# Reviewing minibinder variants against a cyanobacterial 4,5-dioxygenase

The binder covered a surface of the Cyanophyceae 4,5-dioxygenase made largely of loops, together with parts of neighbouring strands and helices. All structures and binding calls here came from computation, and none from experiment.

Target sequence: MEFQSISLIKGYHAHIYYDEATFEQAKVLCETAGKEFSVTVGRLHRKPVGPHPCWSCQLAFDCDRPADLLSWLALNRRGLTILIHPLTGNDILDHTAYASWMGQPENLKLEVLK

Starting binder, 69 residues: MISREAVIEIYRRILSGEEAVSLIPVRSEEEAERVSRRVKEVAREEGLEGLRAYADEVDGERVVEVGFY

Structure prediction before any mutation:
Amino acid sequence: MEFQSISLIKGYHAHIYYDEATFEQAKVLCETAGKEFSVTVGRLHRKPVGPHPCWSCQLAFDCDRPADLLSWLALNRRGLTILIHPLTGNDILDHTAYASWMGQPENLKLEVLK
Amino acid sequence: MISREAVIEIYRRILSGEEAVSLIPVRSEEEAERVSRRVKEVAREEGLEGLRAYADEVDGERVVEVGFY
Repeated sequence: MEFQSISLIKGYHAHIYYDEATFEQAKVLCETAGKEFSVTVGRLHRKPVGPHPCWSCQLAFDCDRPADLLSWLALNRRGLTILIHPLTGNDILDHTAYASWMGQPENLKLEVLK
Repeated sequence: MISREAVIEIYRRILSGEEAVSLIPVRSEEEAERVSRRVKEVAREEGLEGLRAYADEVDGERVVEVGFY
């Protein structure tokens, strides 16, 4: 059995999912993450974009310190679904085999990644 | 029309974390489509894995949002 090396990973994304009713909750979560951690906070979209079936905001972060951010998200997402995936150069695998979810997983629109 | 070099630079800045996305102003849906196609074409040709472009609106102005999704 061969395990893949983490050297494949160039970084991570966490996508915070929300809708109109939970937008302000997600906004506070994402902005606070940007203040407390070394993450790049994306736009708080008010429509589905790319493969994401919900409204979403991206947090981009490095490989070196994922545990603190991920632990903080686990405690504070308070019901929001979060997609977490690495950046390996393979979009399909990053969003499927390599993806992790906090909360209820969503069906991604994978066709837009091809 | 956005240049090949500009697309490569956008990719570099986003990959390095200097910015989360790049917003390219456009005047119409037709221009948004052309710019999005151009970004996709350059990304394919230059091997800029994961770079995507989608039409959006910011403060009433049409843009193409370029980034990873």

The binder's second and third strands lay against the target's loop residues from R43 to G50, with further contacts around target H13, Q58 and D91. Each variant was made from the incumbent, the best design at that point, and compared with it. All replacements were in the binder.

## G to A at position 50, Y to A at position 69

Binder loop residue G50 grazed target D91, while the terminal Y69 rested on target V49 and hydrogen-bonded through its backbone to target H52 and H95. The predicted call was reduced binding. The variant could not be placed reliably, and neither replacement could be blamed alone.

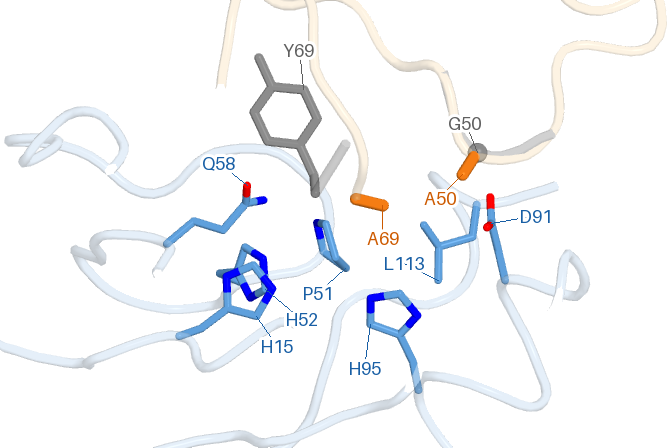
Y to A at position 69 and G to A at position 50 near target H52, D91 and H95, with old side chains gray, new ones orange and target residues blue. Throughout, dashed lines are the polar contacts of just the one model drawn; the text follows the consensus of the predictions, so the two can differ.

## A to W at position 20, Y to M at position 69

Binder A20, in a loop, skimmed target T40, V41 and G42, and binder Y69 lay against target V49. The computed binding call was a large loss. No dependable pose emerged, leaving both crowding by tryptophan and loss of the tyrosine ring as possible causes.

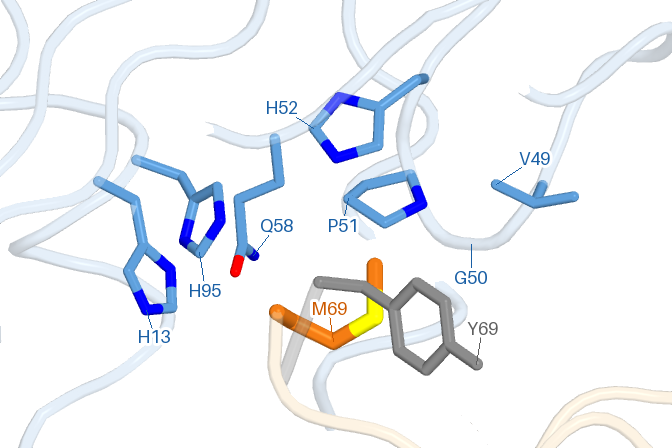
Y to M at position 69 near target V49, H52 and H95.

## R to P at position 52

R52, on the binder's second strand, formed a salt bridge with target D91 and a hydrogen bond to the backbone of target L113. The variant showed greatly reduced predicted binding. Its placement was uncertain, but proline lacks a backbone NH and probably disturbed the strand besides removing those contacts.

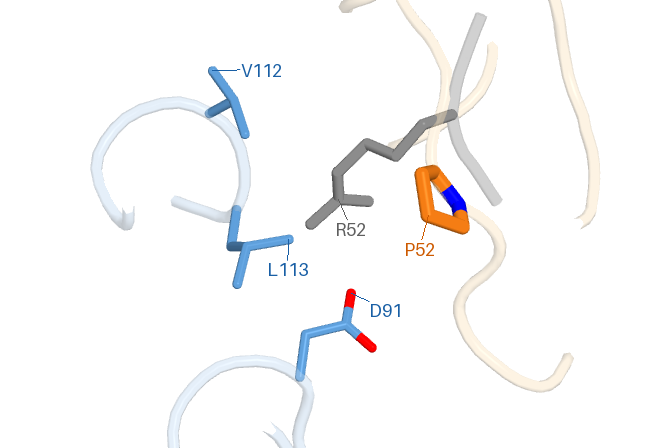
R to P at position 52 near target D91, V112 and L113.

## R to E at position 52

This replacement reversed the charge that binder R52 presented to target D91. It impaired modelled binding. There was no trustworthy pose to inspect, although repulsion between the acidic side chains was a plausible reason.

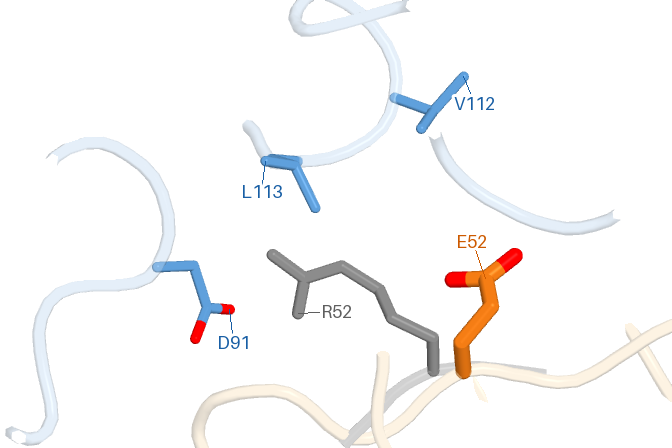
R to E at position 52 beside target D91, V112 and L113.

## D to E at position 56

Binder D56, on the second strand, made salt bridges with target R43 and K47 and leaned against the latter. Predicted affinity fell sharply, and the binding geometry was unresolved. Glutamate kept the charge but added a methylene, which suggested that the acid's reach mattered.

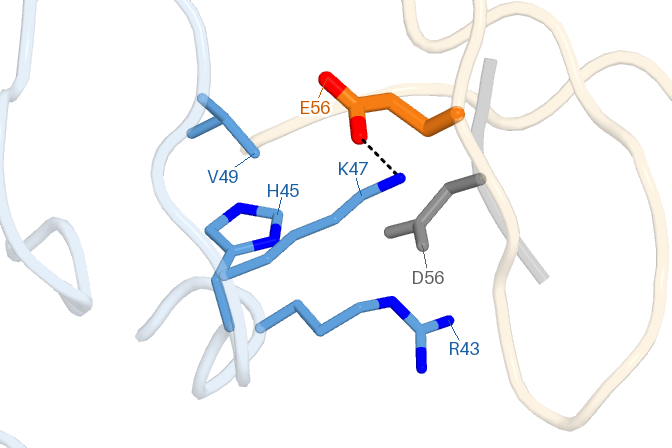
D to E at position 56 near target R43, H45 and K47.

## Y to Q at position 69

A polar amide replaced the binder ring that lay on target V49. The modelled grip loosened, with no reliable placement. Glutamine can still hydrogen-bond, so this single replacement pointed toward a role for tyrosine's size or aromatic surface.

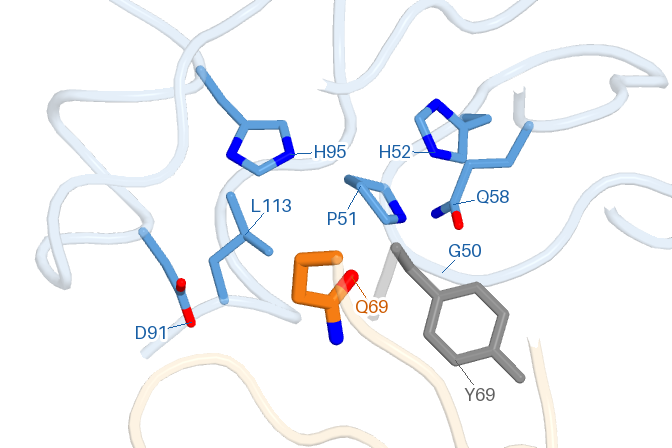
Y to Q at position 69 near target P51, H52 and H95.

## V to I at position 39, Y to I at position 69

V39, in the binder's second helix, had no steady target contact, whereas binder Y69 met target V49, H52 and H95. The prediction was much weaker binding. No convincing pose resulted. Branched isoleucine may have been a poor substitute for a flat ring, though the helix replacement could also have contributed.

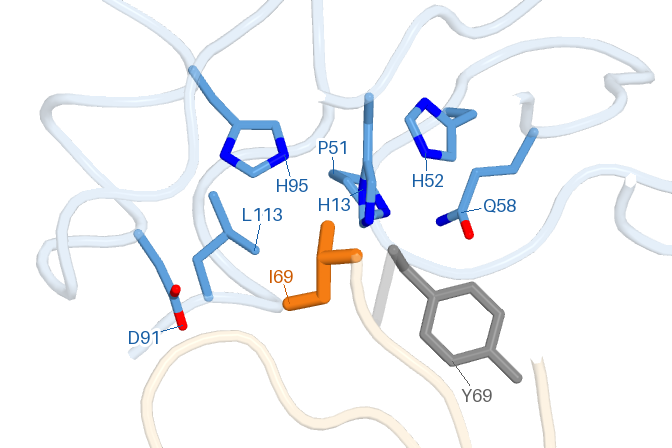
Y to I at position 69 near target H13, P51 and H95.

## K to Y at position 40, E to Y at position 57

Binder K40, in the second helix, brushed target K114, and binder E57, on the second strand, just reached target R43. The computed call was a loss, so the starting design remained the incumbent. The variant had no settled pose, and such marginal contacts did not explain the result.

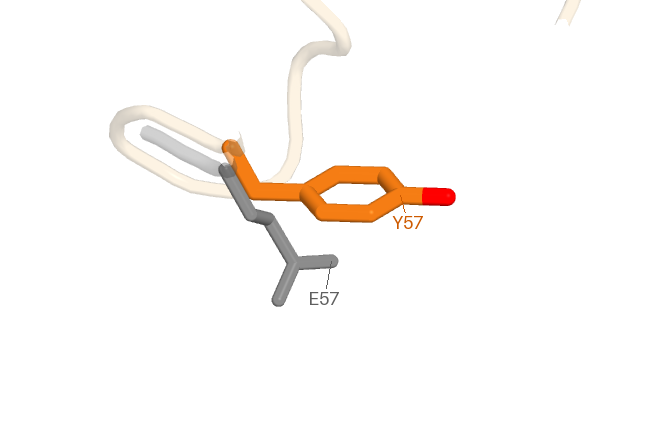
E to Y at position 57, with no target residue close enough to draw.

## E to T at position 49, Y to E at position 54

Binder loop residue E49 rested on target G89, and second-strand Y54 on target G50. The variant showed improved predicted binding and became the incumbent, carrying both replacements forward.

Binder T49 stayed against target G89, while binder E54 met target V49 and hydrogen-bonded to the backbone of target G50. Binder R52 left target D91 and L113 for V49, the backbone of binder G50 bonded to target D91, and binder Y69 shifted from target V49 to G50. The new hydrogen bonds may have helped, but neither replacement was tested alone.

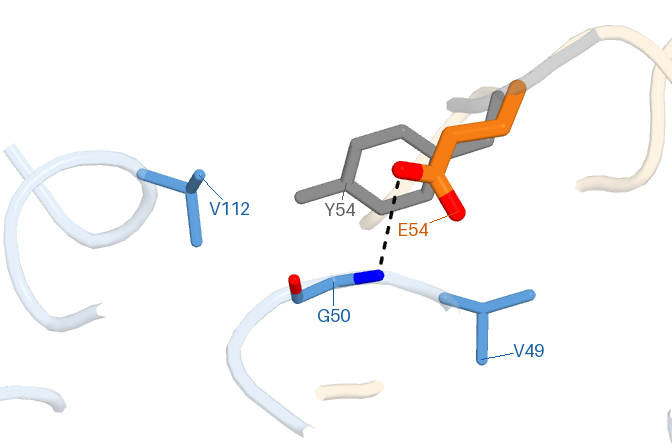
Y to E at position 54 near target V49, G50 and V112.

## V to Q at position 21

Binder V21, in a loop, sat against target R43. The replacement improved modelled binding and was kept.

Binder Q21 hydrogen-bonded to the backbone of target R43, which valine's side chain cannot do, and this plausibly anchored the loop. Binder L23 also settled against target R43, and binder R52 returned from target V49 to D91 and L113. Hydrogen bonds from binder G50 to target D91 and binder Y69 to target V112 were lost.

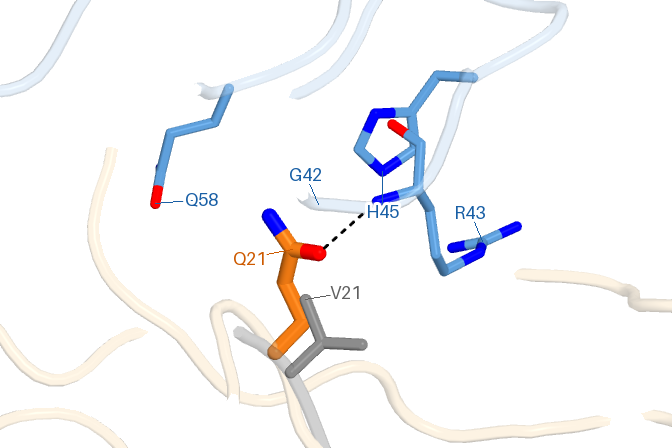
V to Q at position 21 near target G42, R43 and H45.

## E to G at position 19, T to H at position 49

In the binder's loops, E19 grazed target T40 and T49 lay on target G89. Predicted affinity rose, and both replacements entered the incumbent.

The new residues touched those same partners only lightly. Binder R52 again traded target D91 and L113 for V49, binder V58 took over from E65 in packing against target R43, and the backbone of binder Y69 bonded to target H13. These shifts gave no clear explanation, but suggested that the D91 salt bridge was dispensable.

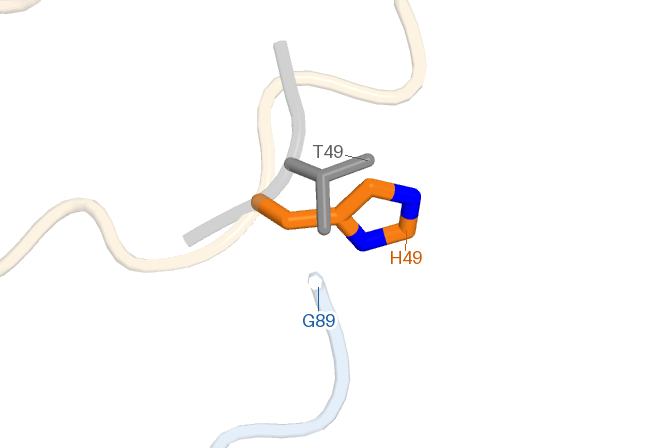
T to H at position 49 beside target G89.

## R to A at position 52, D to W at position 56

Binder R52 now rested on target V49, while binder D56 still paired with target R43 and K47. The predicted grip loosened greatly, and no credible pose remained. Losing the short acid was a likely contributor, though its effect could not be separated from that of truncating the arginine.

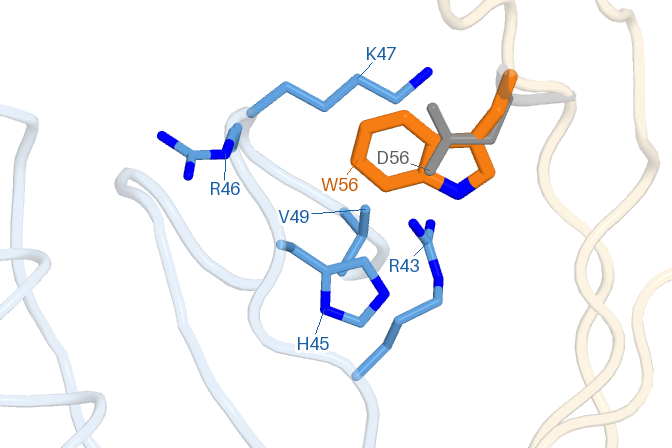
D to W at position 56, laid onto the earlier design's pose, near target R43, H45 and K47.

## A to I at position 20

Binder A20 lightly touched target T40, V41, G42 and Q58. The predicted call was reduced binding.

Isoleucine pressed against all of these and target A60, while binder Q21 and E65 replaced V58 in packing on target R43. The fuller contact brought no benefit, perhaps because a bulky, branched side chain crowded the target's loop.

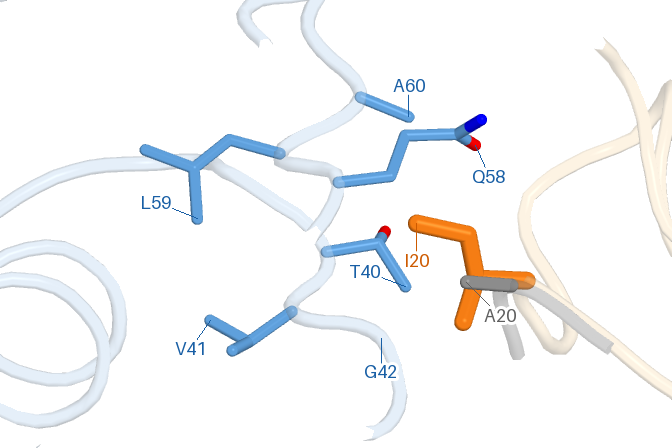
A to I at position 20 near target T40, V41, G42, Q58 and A60.

## F to L at position 68

Binder F68, on the third strand, hydrogen-bonded through its backbone to target Q58. The computed binding call was a gain, and leucine was carried forward.

The backbone bond persisted, and binder E65 packed against target R43 in place of binder V58. A smaller hydrophobic side chain may have let the strand seat more easily, although the contacts did not establish this.

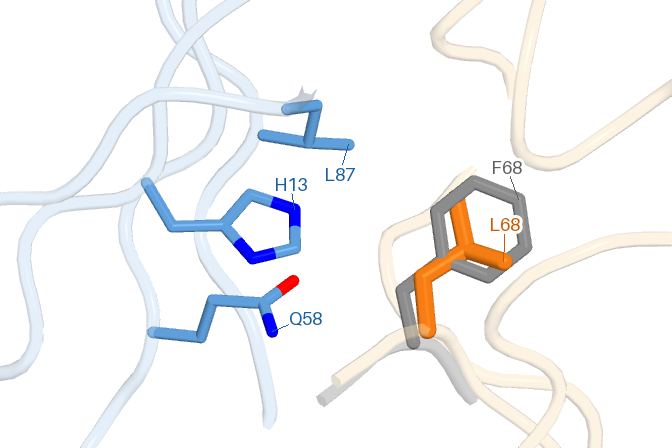
F to L at position 68 near target H13, Q58 and L87.

## G to L at position 19

Binder G19 made only glancing contact with target T40. The variant showed essentially unchanged predicted binding, so the incumbent kept glycine. Leucine likewise only brushed target T40, suggesting that this side chain contributed little, and binder R52 lost contact with target V49.

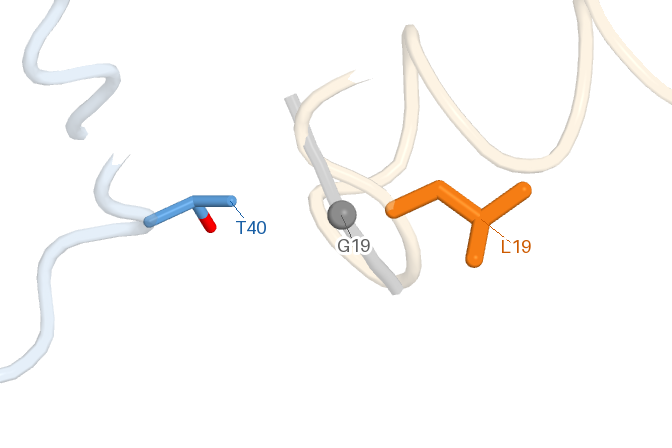
G to L at position 19 beside target T40.

## Q to W at position 21, E to Q at position 54

Binder Q21 bonded to the backbone of target R43, and binder E54 to that of target G50 while touching target V49. Together the replacements severely impaired modelled binding.

Binder W21 lay on target G42 and R43 without the hydrogen bond. Binder Q54 kept its predecessor's contacts and added a bond to the backbone of target P48. Binder L68 gained contact with target H13, but binder G17, L23 and R52 lost theirs with target T40, R43 and V49, respectively. Tryptophan may have unseated the loop, though removing the charge at position 54 could also have mattered.

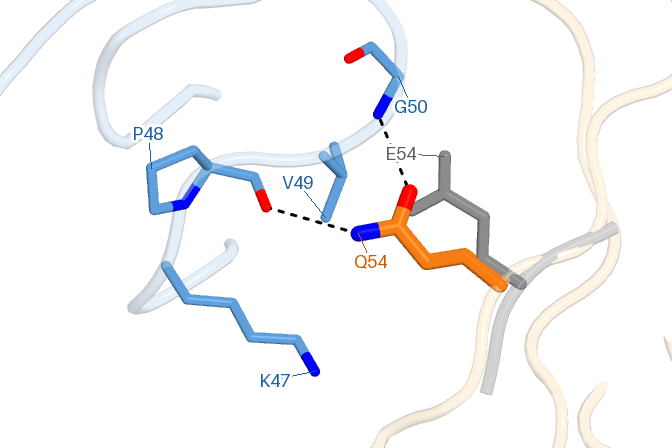
E to Q at position 54 near target P48, V49 and G50.

## D to W at position 56, Y to N at position 69

Binder D56 bridged target R43 and K47. Binder Y69 by now lay against target P51 and L113, bonded to the backbone of target V112, and used its own backbone to bond to target H13 and H85. Predicted affinity dropped steeply, and the incumbent stood.

Binder W56 spread over target R43, H45, R46 and K47 but could form no salt bridges. Binder N69 kept target H13, P51 and L113 and gained a bond to D91, while losing H85 and V112. Binder L68 met target H13, and binder E65 stopped packing on target R43. The added contact apparently failed to repay the lost polar interactions, with each replacement's share unknown.

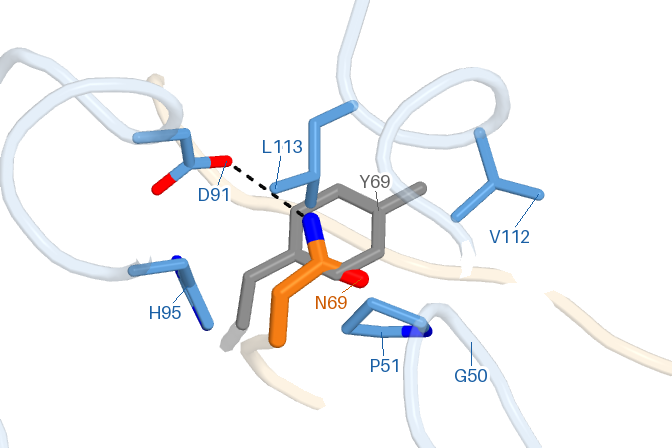
Y to N at position 69 near target P51, D91, V112 and L113.

## The resulting design

The best design was the variant that introduced F to L at position 68. It also carried G19, Q21, H49 and E54, and its predicted binding was far better than the start's, with a confidently modelled interface.

Final sequence: MISREAVIEIYRRILSGEGAQSLIPVRSEEEAERVSRRVKEVAREEGLHGLRAEADEVDGERVVEVGLY

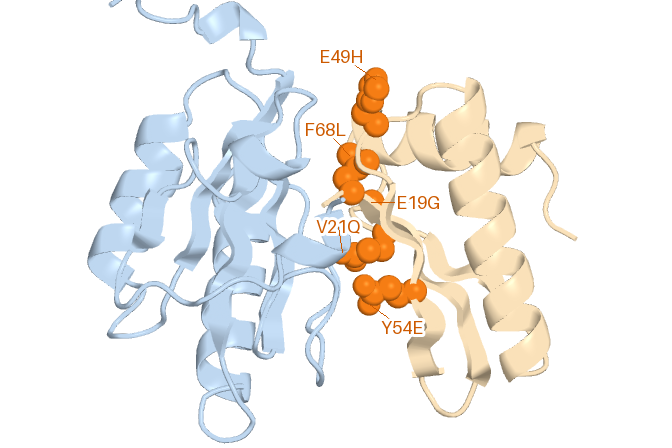
The whole final complex, with the target pale blue, the binder pale orange and side chains that differ from the start as orange spheres.

## What this target wants from a binder

The predictions favored a binder organized around target R43, H45 and K47. A short acid at binder position 56 paired with target R43 and K47, and even glutamate was a poor substitute. Binder Q21 offered an amide to the backbone of target R43. Binder L23 and E65 also engaged that arginine, and the backbones of binder G17 and A55 bonded to target T40 and K47, respectively, though these positions were never varied.

Elsewhere on the binder, the predictions favored arginine at 52, leucine over phenylalanine at 68, and tyrosine at 69. Glutamate at 54 and histidine at 49 were supported only in combination with other replacements, while position 19 accepted glycine or leucine. The models argued against proline or an acid at 52, bulk at 20, and removing the ring at 69. Tryptophan at 21 or 56 also looked unfavorable, although it appeared only in paired replacements.